The target, a DUF1573 domain-containing protein from Odoribacteraceae: MYKIILSLLCILGYSCTAPKPDLVLSTSIYDFGILETNHIYKGAVIIKNAGKGVLKIQAVDPDCSCTDVSVTKKELSAGDTCLLKFIYNTHLKSGKYENYICITANTDSLVHILQINSLVDL

The starting antibody Fv, numbered sequentially along each chain: VH: EVQLVQSGAEVKKPGDSLKISCKGSGYTFIYYSIGWVRQKPGKGLEWMGIINTYRGDTRYSPSSLGQVSISVDKSISTAYLQWSSLKASDTAMYYCARISGWSGGYLNAEPIAYWGQGTLVTVSS VL: QSVLTQPPSVSAAPGQKVTISCSGSNSLIFYAEISWYQQLPETAPKLLIYEDDKRASGIPDRFSGSKSGTSATLGITGLQTGDEADYYCGTIDVALQQIVFGTGTKVTVL

The two are predicted to dock like this:
């Protein structure tokens, strides 16, 4: 009787929801600044799982064939980090550019956006 | 050819001010940032900081912040490293380096392919 | 921790092989790209290796880079007296936005 009551109190004090991941980018805007045309530039930002659940990165998709993107881990334990790495090719570019990387994950907000800025061939 | 040419060696006393220079040639100066690297006698290479040559914004290493000033005169393709009051511990070789693609605190992963020849600064009483 | 640790010195006879280790955190080594620099006496550093294992222009194939886990390695085969120099690894700490150099290794040719 006493042990059953104590177990019920522990259950009532428990969160009934599954732990949730929370994807946080070190920045939502990456600014390359002034770049030469017909060059390759590398950048990276940090992805952090600020949540309590396991973060699963399902896809990373650039808006342009000019950008190649990868992550160093696809699954992050609570509090863990990884790098979102990208290679930006300025081939035949001239002027101001805003490019986007879409990150799809198992979060309540399914999609996360990194904006990449450059001013090419000033 | 890409060149970074630094000002000549300096012999100074503690408390003196000093401004050393790094002139870039053979490339479009405003397309690249200039970084500074210190090497104290018998020690390794130590990153000091960087300047965006078009905008003039800077980022300093923790050991350099508040100790030196990095500046640029883009009209003559020249970056500077400056002390208001030298210490004996500032005795070192100082190198400038060309850094690709930096703007506003985001370094990329490019290697340092172009270095200045170095400026030896000696601070002694 | 933004430290890249190297052995203080290594030595070998001419024609032999030396290896120089560079150790650090996952964020400095495993997830980042490592460069290697040679500094001959009284000269500026010279880029040897970039992107972990790619030789810079004009660098002989006696110089090689590799990386495993939290350790990067510079290899020098066919050691020559002209290889007597200080060697540094380098990378970018993305979190701190700083360039980080290794502690340096003196290569002595016996």
């Amino acid at each position: 009787m006493y042990k059953i009551i104590l177990s019920l109190l522990c259950i009532l004090g428990y969160s009934c929801t599954a732990p949730k991941p929370d994807l946080v980018l070190s920045t939502s805007i990456y600014d390359f600044g002034i770049l030469e045309t017909n060059h390759i530039y590398k950048g990276a930002v940090i992805i952090k799982n600020a949540g309590k659940g396991v973060l699963k990165i399902q896809a990373v998709d650039p808006d342009c064939s000019c950008t190649d993107v990868s992550v160093t881990k696809k699954e992050l334990s609570a509090g863990d980090t990884c790098l979102l790495k990208f290679i930006y090719n300025t081939h035949l570019k001239s002027g101001k550019y805003e490019n986007y990387i879409c990150i799809t994950a198992n979060t309540d907000s399914l999609v996360h956006i990194l904006q990449i800025n450059s001013l090419v061939d000033l | 050819e890409v060149q970074l040419v630094q000002s000549g060696a300096e012999v100074k006393k503690p408390g003196d001010s000093l401004k050393i220079s790094c002139k870039g040639s053979g490339y479009t100066f405003i397309y690249y940032s200039i970084g500074w690297v210190r090497q104290k006698p018998g020690k390794g290479l130590e990153w000091m900081g960087i300047i965006n040559t078009y905008r003039g914004d800077t980022r300093y290493s923790p050991s350099s912040l508040g100790q030196v000033s990095i500046s640029v005169d883009k009209s003559i393709s020249t970056a500077y490293l400056q002390w208001s009051s030298l210490k004996a511990s500032d005795t070192a070789m100082y190198y400038c380096a060309r850094i690709s693609g930096w703007s506003g605190g985001y370094l990329n992963a490019e290697p340092i392919a172009y270095w200045g020849q170095g400026t030896l600064v000696t601070v002694s009483s | 921790q933004s430290v890249l640790t190297q052995p203080p010195s290594v030595s070998a006879a001419p024609g032999q092989k030396v290896t120089i280790s560079c150790s650090g955190s996952n964020s400095l080594i495993f997830y980042a790209e490592i460069s290697w620099y040679q500094q001959l006496p009284e000269t500026a550093p010279k880029l040897l290796i970039y992107e972990d294992d790619k030789r810079a222009s004009g660098i002989p194939d006696r110089f090689s880079g590799s990386k495993s886990g939290t350790s990067a390695t510079l290899g020098i085969t066919g050691l020559q007296t002209g290889d007597e120099a200080d060697y540094y690894c380098g990378t970018i700490d993305v979190a701190l936005q700083q360039i980080v150099f290794g502690t340096g290794t003196k290569v002595t040719v016996l």

The site spanned strands and adjoining loops of the target, where aromatic and aliphatic residues (Y30, F32, I34, A44, I46, L83) lay among charged ones (D31, E36, K42, K85). VH faced Y30 and the loops bearing I34, E36 and L122, while VL faced K42 and the patch around L83. Every complex described here was modelled, and every outcome was predicted rather than measured. Each round altered the working design, the best one up to that point.

Round 1 tried VH Y31->R in CDR-H1. The tyrosine lay against target I34, E36 and D121 and hydrogen-bonded to the L122 backbone. The variant was predicted to be a far poorer binder, and it could not be placed reliably on the target. Flexible, charged arginine probably could not replace the ring's broad packing surface, despite the acidic residues nearby.

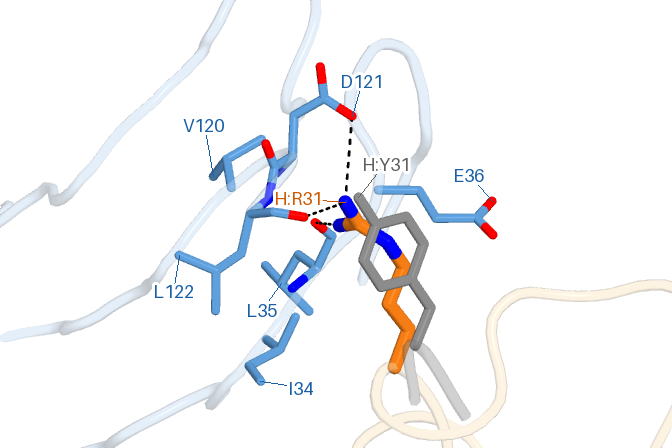
VH Y31->R beside target I34, E36, D121 and L122, with the old side chain gray, the new one orange and target residues blue. These views use one predicted model apiece and draw its polar contacts as dashes; the text counts only contacts that most of the models share.

Round 2 combined VH Y54->N in CDR-H2 with VL A95->R in CDR-L3. The tyrosine rested on target I34 and L122, and the alanine grazed I46. The pair gave a much weaker predicted binder, with no trustworthy binding geometry. Lost hydrophobic contact or a bulky charge near I46 could each have been responsible.

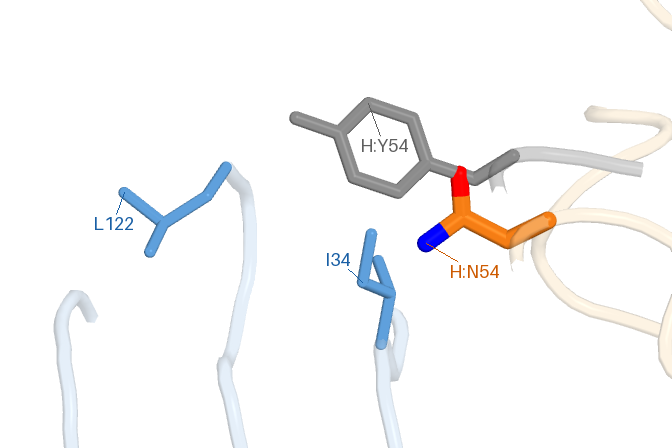
VH Y54->N beside target I34 and L122.

Round 3 paired VH S100->D in CDR-H3 with VL E33->M in CDR-L1. The serine brushed target Y41, and the glutamate formed a salt bridge with K42. Predicted binding suffered badly, and the arrangement of the complex became uncertain. Losing the salt bridge was a plausible cause, although neither substitution was tested alone.

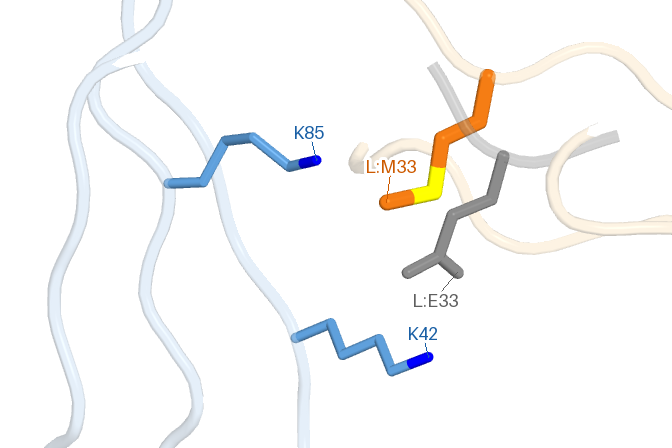
VL E33->M beside target K42 and K85.

Round 4 made VH E110->F in CDR-H3, where the glutamate only skimmed target I40 and Y41. This was expected to bind far more poorly than the working design. No dependable complex emerged, and the glutamate's faint contacts did not explain so large a loss.

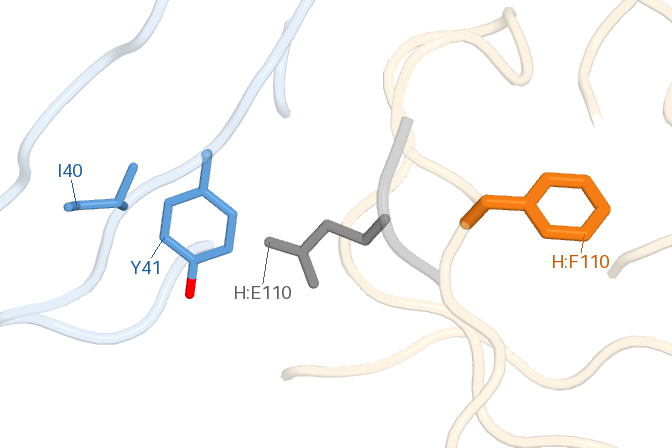
VH E110->F near target I40 and Y41, with the variant laid onto the earlier design's pose.

Round 5 tried VH S100->N, again at the edge of target Y41. The variant was modelled as a roughly equal binder and was not kept. Asparagine lay more fully against Y41, but the extra contact apparently added little.

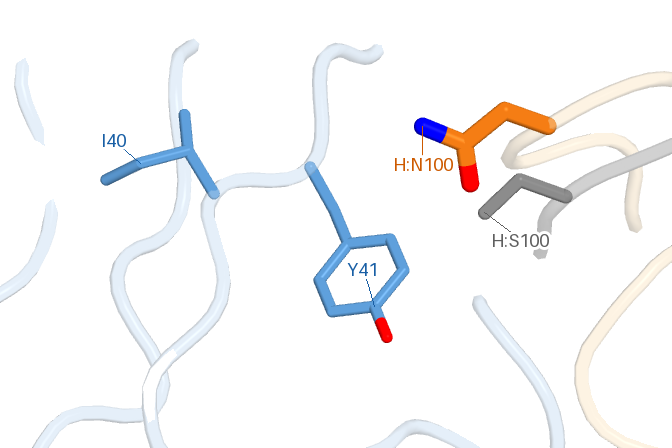
VH S100->N beside target I40 and Y41.

Round 6 made VH Y54->M, replacing the ring that covered target I34 and L122. Computed binding fell sharply, and the Fv found no convincing placement. Since methionine is also hydrophobic, the position probably depended on the ring's shape and rigidity, which would fit round 2 as well.

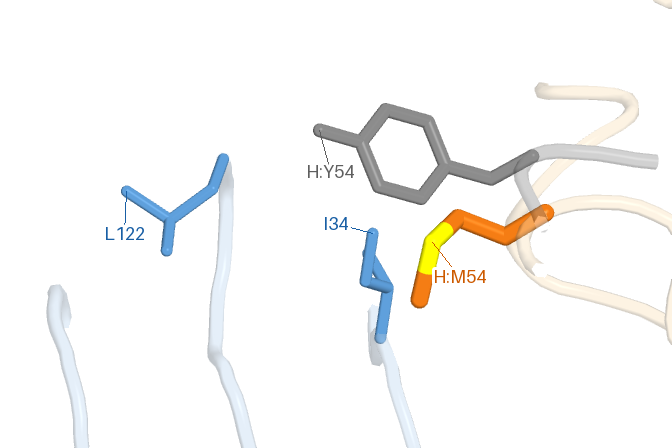
VH Y54->M beside target I34 and L122.

Round 7 introduced VH S103->F in CDR-H3, where serine touched target F32. Predicted binding was about on par with the working design, which stayed unchanged. Phenylalanine reached both F32 and G33, suggesting room for a ring but little reward for it.

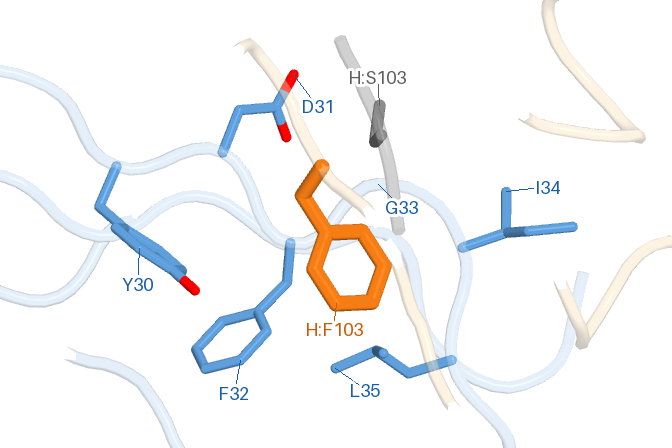
VH S103->F along target Y30 to L35.

Round 8 tried VH Y32->G in CDR-H1, removing a side chain that leaned on target E36 and hydrogen-bonded to it. The variant was a far weaker binder in the prediction, without a well-defined complex. Glycine offered neither ring nor hydroxyl, and may also have loosened the loop.

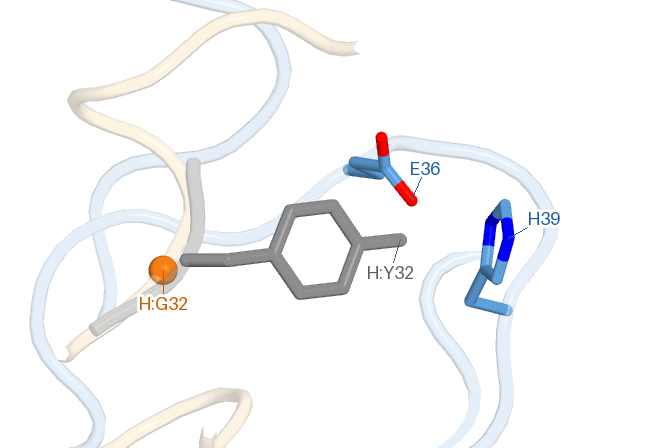
VH Y32->G beside target E36 and H39.

Round 9 joined VH S100->D with VH Y106->D, both in CDR-H3. The serine grazed target Y41, while the tyrosine lay on T27 and Y30 and hydrogen-bonded to T27. Predicted binding was essentially unaffected, and the pair was set aside. VH D100 had no lasting contact, but VH D106 stayed against target Y30, bonded to it through its own backbone, and hydrogen-bonded to S26. VH N108 also gained a hydrogen bond to the target K42 backbone. These bonds may have offset lost packing, including VL contacts with target K73 and A44. Tolerance of VH D100 here cast further suspicion on VL E33->M in round 3.

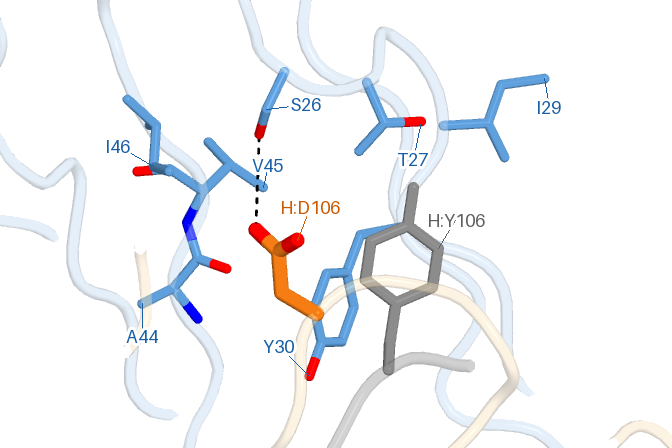
VH Y106->D near target S26, T27, Y30 and V45.

Round 10 made VL I34->S at a CDR-L1 position with no persistent target contact. The variant was expected to bind about as well as the working design and was not adopted. Serine likewise stayed clear of the target. The hydrogen bond from VH Y106 to target T27 and the contact of VL V94 with target A44 disappeared at little apparent cost.

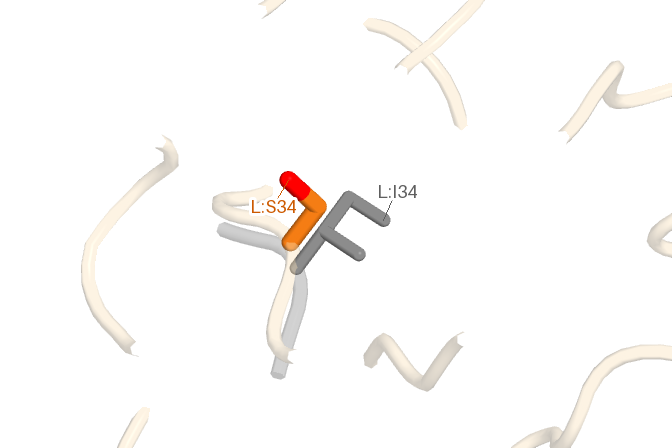
VL I34->S, with no target residue close enough to draw.

Round 11 tried VL I29->V, at another CDR-L1 isoleucine that did not engage the target. It gave a similarly effective predicted binder, and isoleucine was retained. The shorter valine presumably remained out of reach.

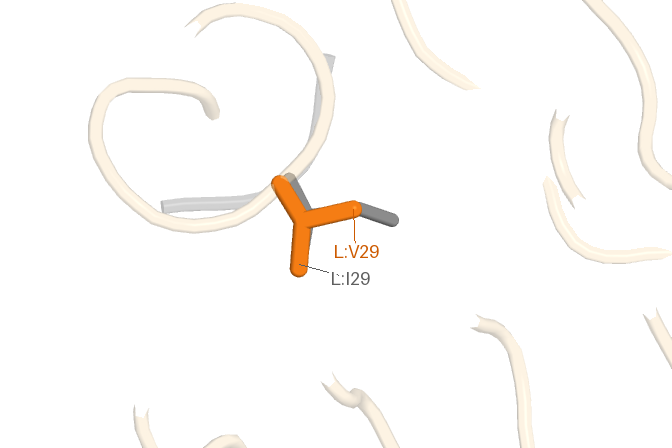
VL I29->V, with no target residue close enough to draw.

Round 12 tried VL I29->E at the same unengaged position. Predicted binding improved, and this became the working design. Glutamate formed a salt bridge with target K73, which suggested that its reach and charge supplied what isoleucine and valine lacked. The interface also shifted: VH A109 gained a backbone-to-backbone hydrogen bond with target K42, VL F30 met target T81, and VL Y31 left target T72 and K73. The benefit may therefore have extended beyond the charge pair.

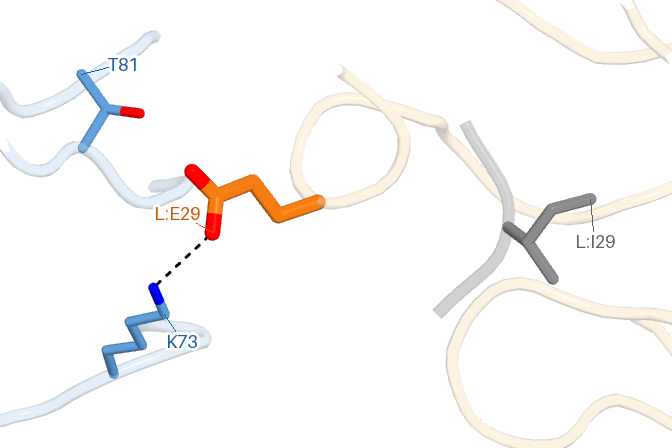
VL I29->E near target K73 and T81, with the earlier binder laid onto the variant's pose.

Round 13 made VH A109->V in CDR-H3, where alanine now sat against target K42 and shared that backbone hydrogen bond. The variant was predicted to be a far better binder and was carried forward. Valine preserved those interactions and also covered target G43, while VH Y106 reached target V45. A beta-branched residue favors an extended backbone, so valine probably steadied the strand-like pairing while filling space over the glycine.

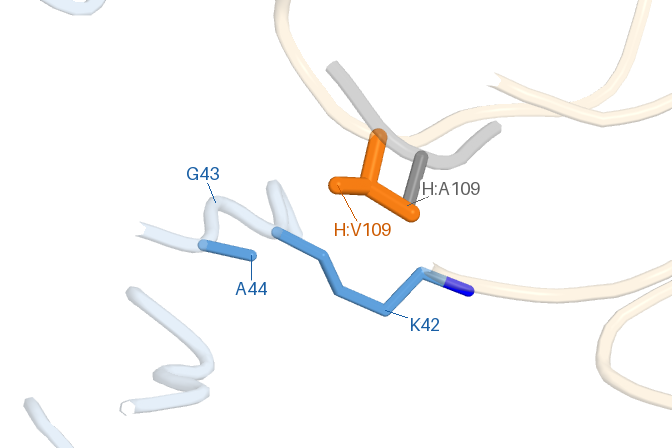
VH A109->V beside target K42, G43 and A44.

Round 14 tried VH S103->V. In the working design, this serine now touched target D31 and hydrogen-bonded to its side chain and backbone. The result was a much weaker modelled binder, and it was dropped. Valine only brushed D31 and F32, and VH Y106 lost its hold on target S26 and V45, although VL E33 gained a salt bridge with target K85. The hydroxyl had probably become important in the shifted interface, since phenylalanine had been tolerated before these hydrogen bonds appeared.

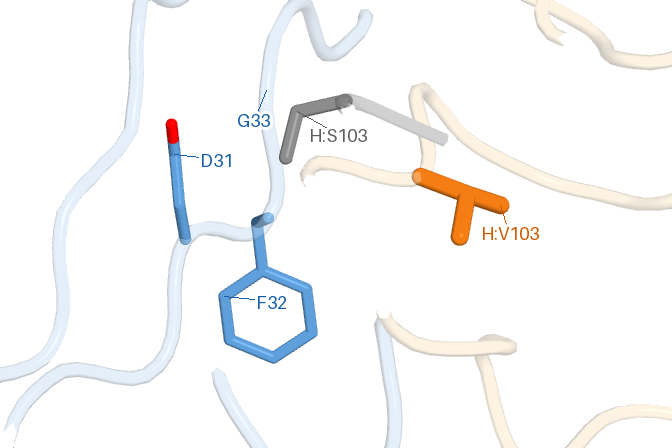
VH S103->V beside target D31, F32 and G33.

Round 15 made VH Y106->N. The tyrosine hydrogen-bonded to target S26 and spread across T27, Y30 and V45. Predicted binding suffered greatly, so tyrosine stayed. Asparagine kept only the Y30 contact, and a new hydrogen bond from VH E110 to the target K42 backbone evidently did not compensate. The aspartate tolerated in round 9 had made replacement hydrogen bonds, in a different background, which may explain the contrast.

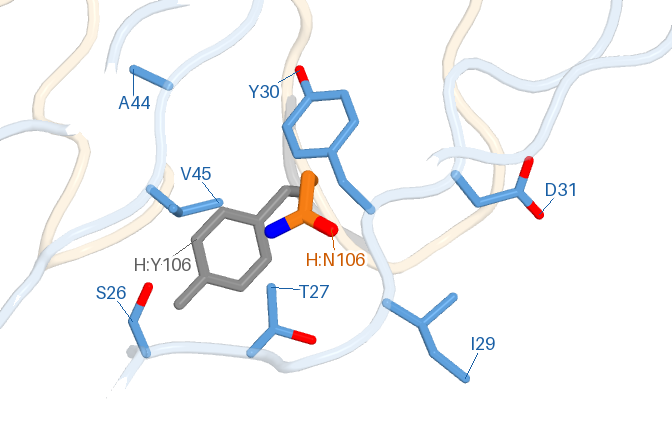
VH Y106->N near target S26, T27, Y30 and V45.

Round 16 combined VH A113->E in CDR-H3 with VL A32->P in CDR-L1. The VH alanine had no regular partner, while the backbone of the VL alanine hydrogen-bonded to target K85. The variant was predicted to bind better and became the working design. Proline kept that bond and settled against target A44 and L83, whereas the glutamate made no sustained contact. Added packing and a stiffer loop offered one explanation, but the contributions of the two substitutions were not separated.

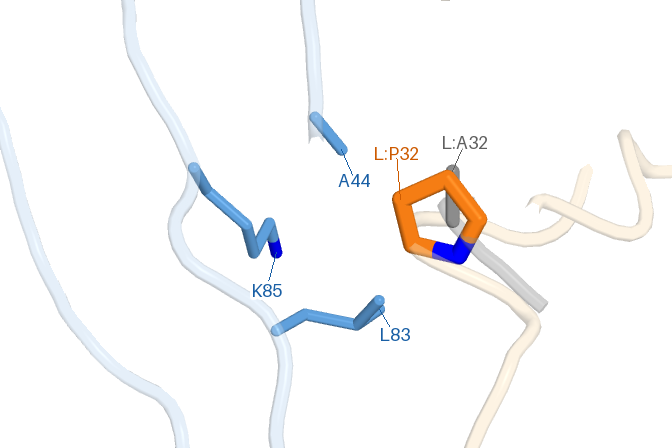
VL A32->P beside target A44, L83 and K85.

The best design overall carried VH A109->V, VH A113->E, VL I29->E and VL A32->P. Its interface was modelled with confidence, and it was predicted to bind far better than the start.

Its sequence: VH: EVQLVQSGAEVKKPGDSLKISCKGSGYTFIYYSIGWVRQKPGKGLEWMGIINTYRGDTRYSPSSLGQVSISVDKSISTAYLQWSSLKASDTAMYYCARISGWSGGYLNVEPIEYWGQGTLVTVSS VL: QSVLTQPPSVSAAPGQKVTISCSGSNSLEFYPEISWYQQLPETAPKLLIYEDDKRASGIPDRFSGSKSGTSATLGITGLQTGDEADYYCGTIDVALQQIVFGTGTKVTVL

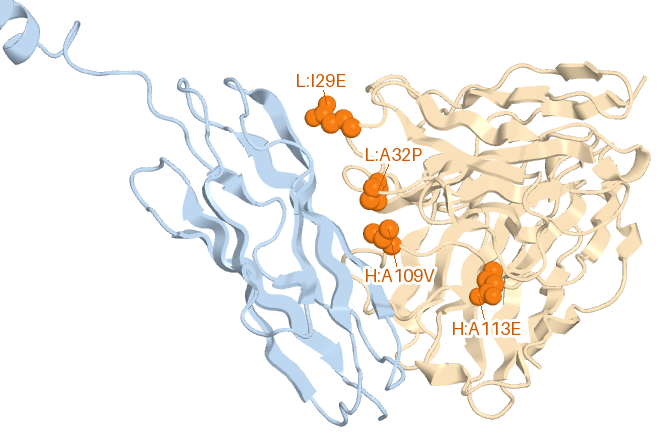
The whole final complex, with the target pale blue, the binder pale orange and side chains differing from the start as orange spheres.

Taken together, the predictions favored tyrosines at VH 31, 32 and 54 against the target loops bearing I34, E36 and L122. In CDR-H3 they favored valine at VH 109, paired with the target K42 backbone and covering G43. With that pairing in place, they preferred serine at VH 103 for target D31 and tyrosine at VH 106 across S26, T27, Y30 and V45.

On the VL side, the favored design kept acidic E33 and E51 beside target K42, and set the compact nonpolar VL P32 and V94 on the patch around target A44 and L83, though the proline was only tested alongside VH E113. Glutamate was preferred at VL 29, although in the final complex it hydrogen-bonded to target T81 instead of pairing with K73. The predictions argued against replacing the contacting tyrosines of CDR-H1 and CDR-H2, against phenylalanine at VH 110, valine at VH 103 or asparagine at VH 106, and, less certainly, against removing the charge at VL 33.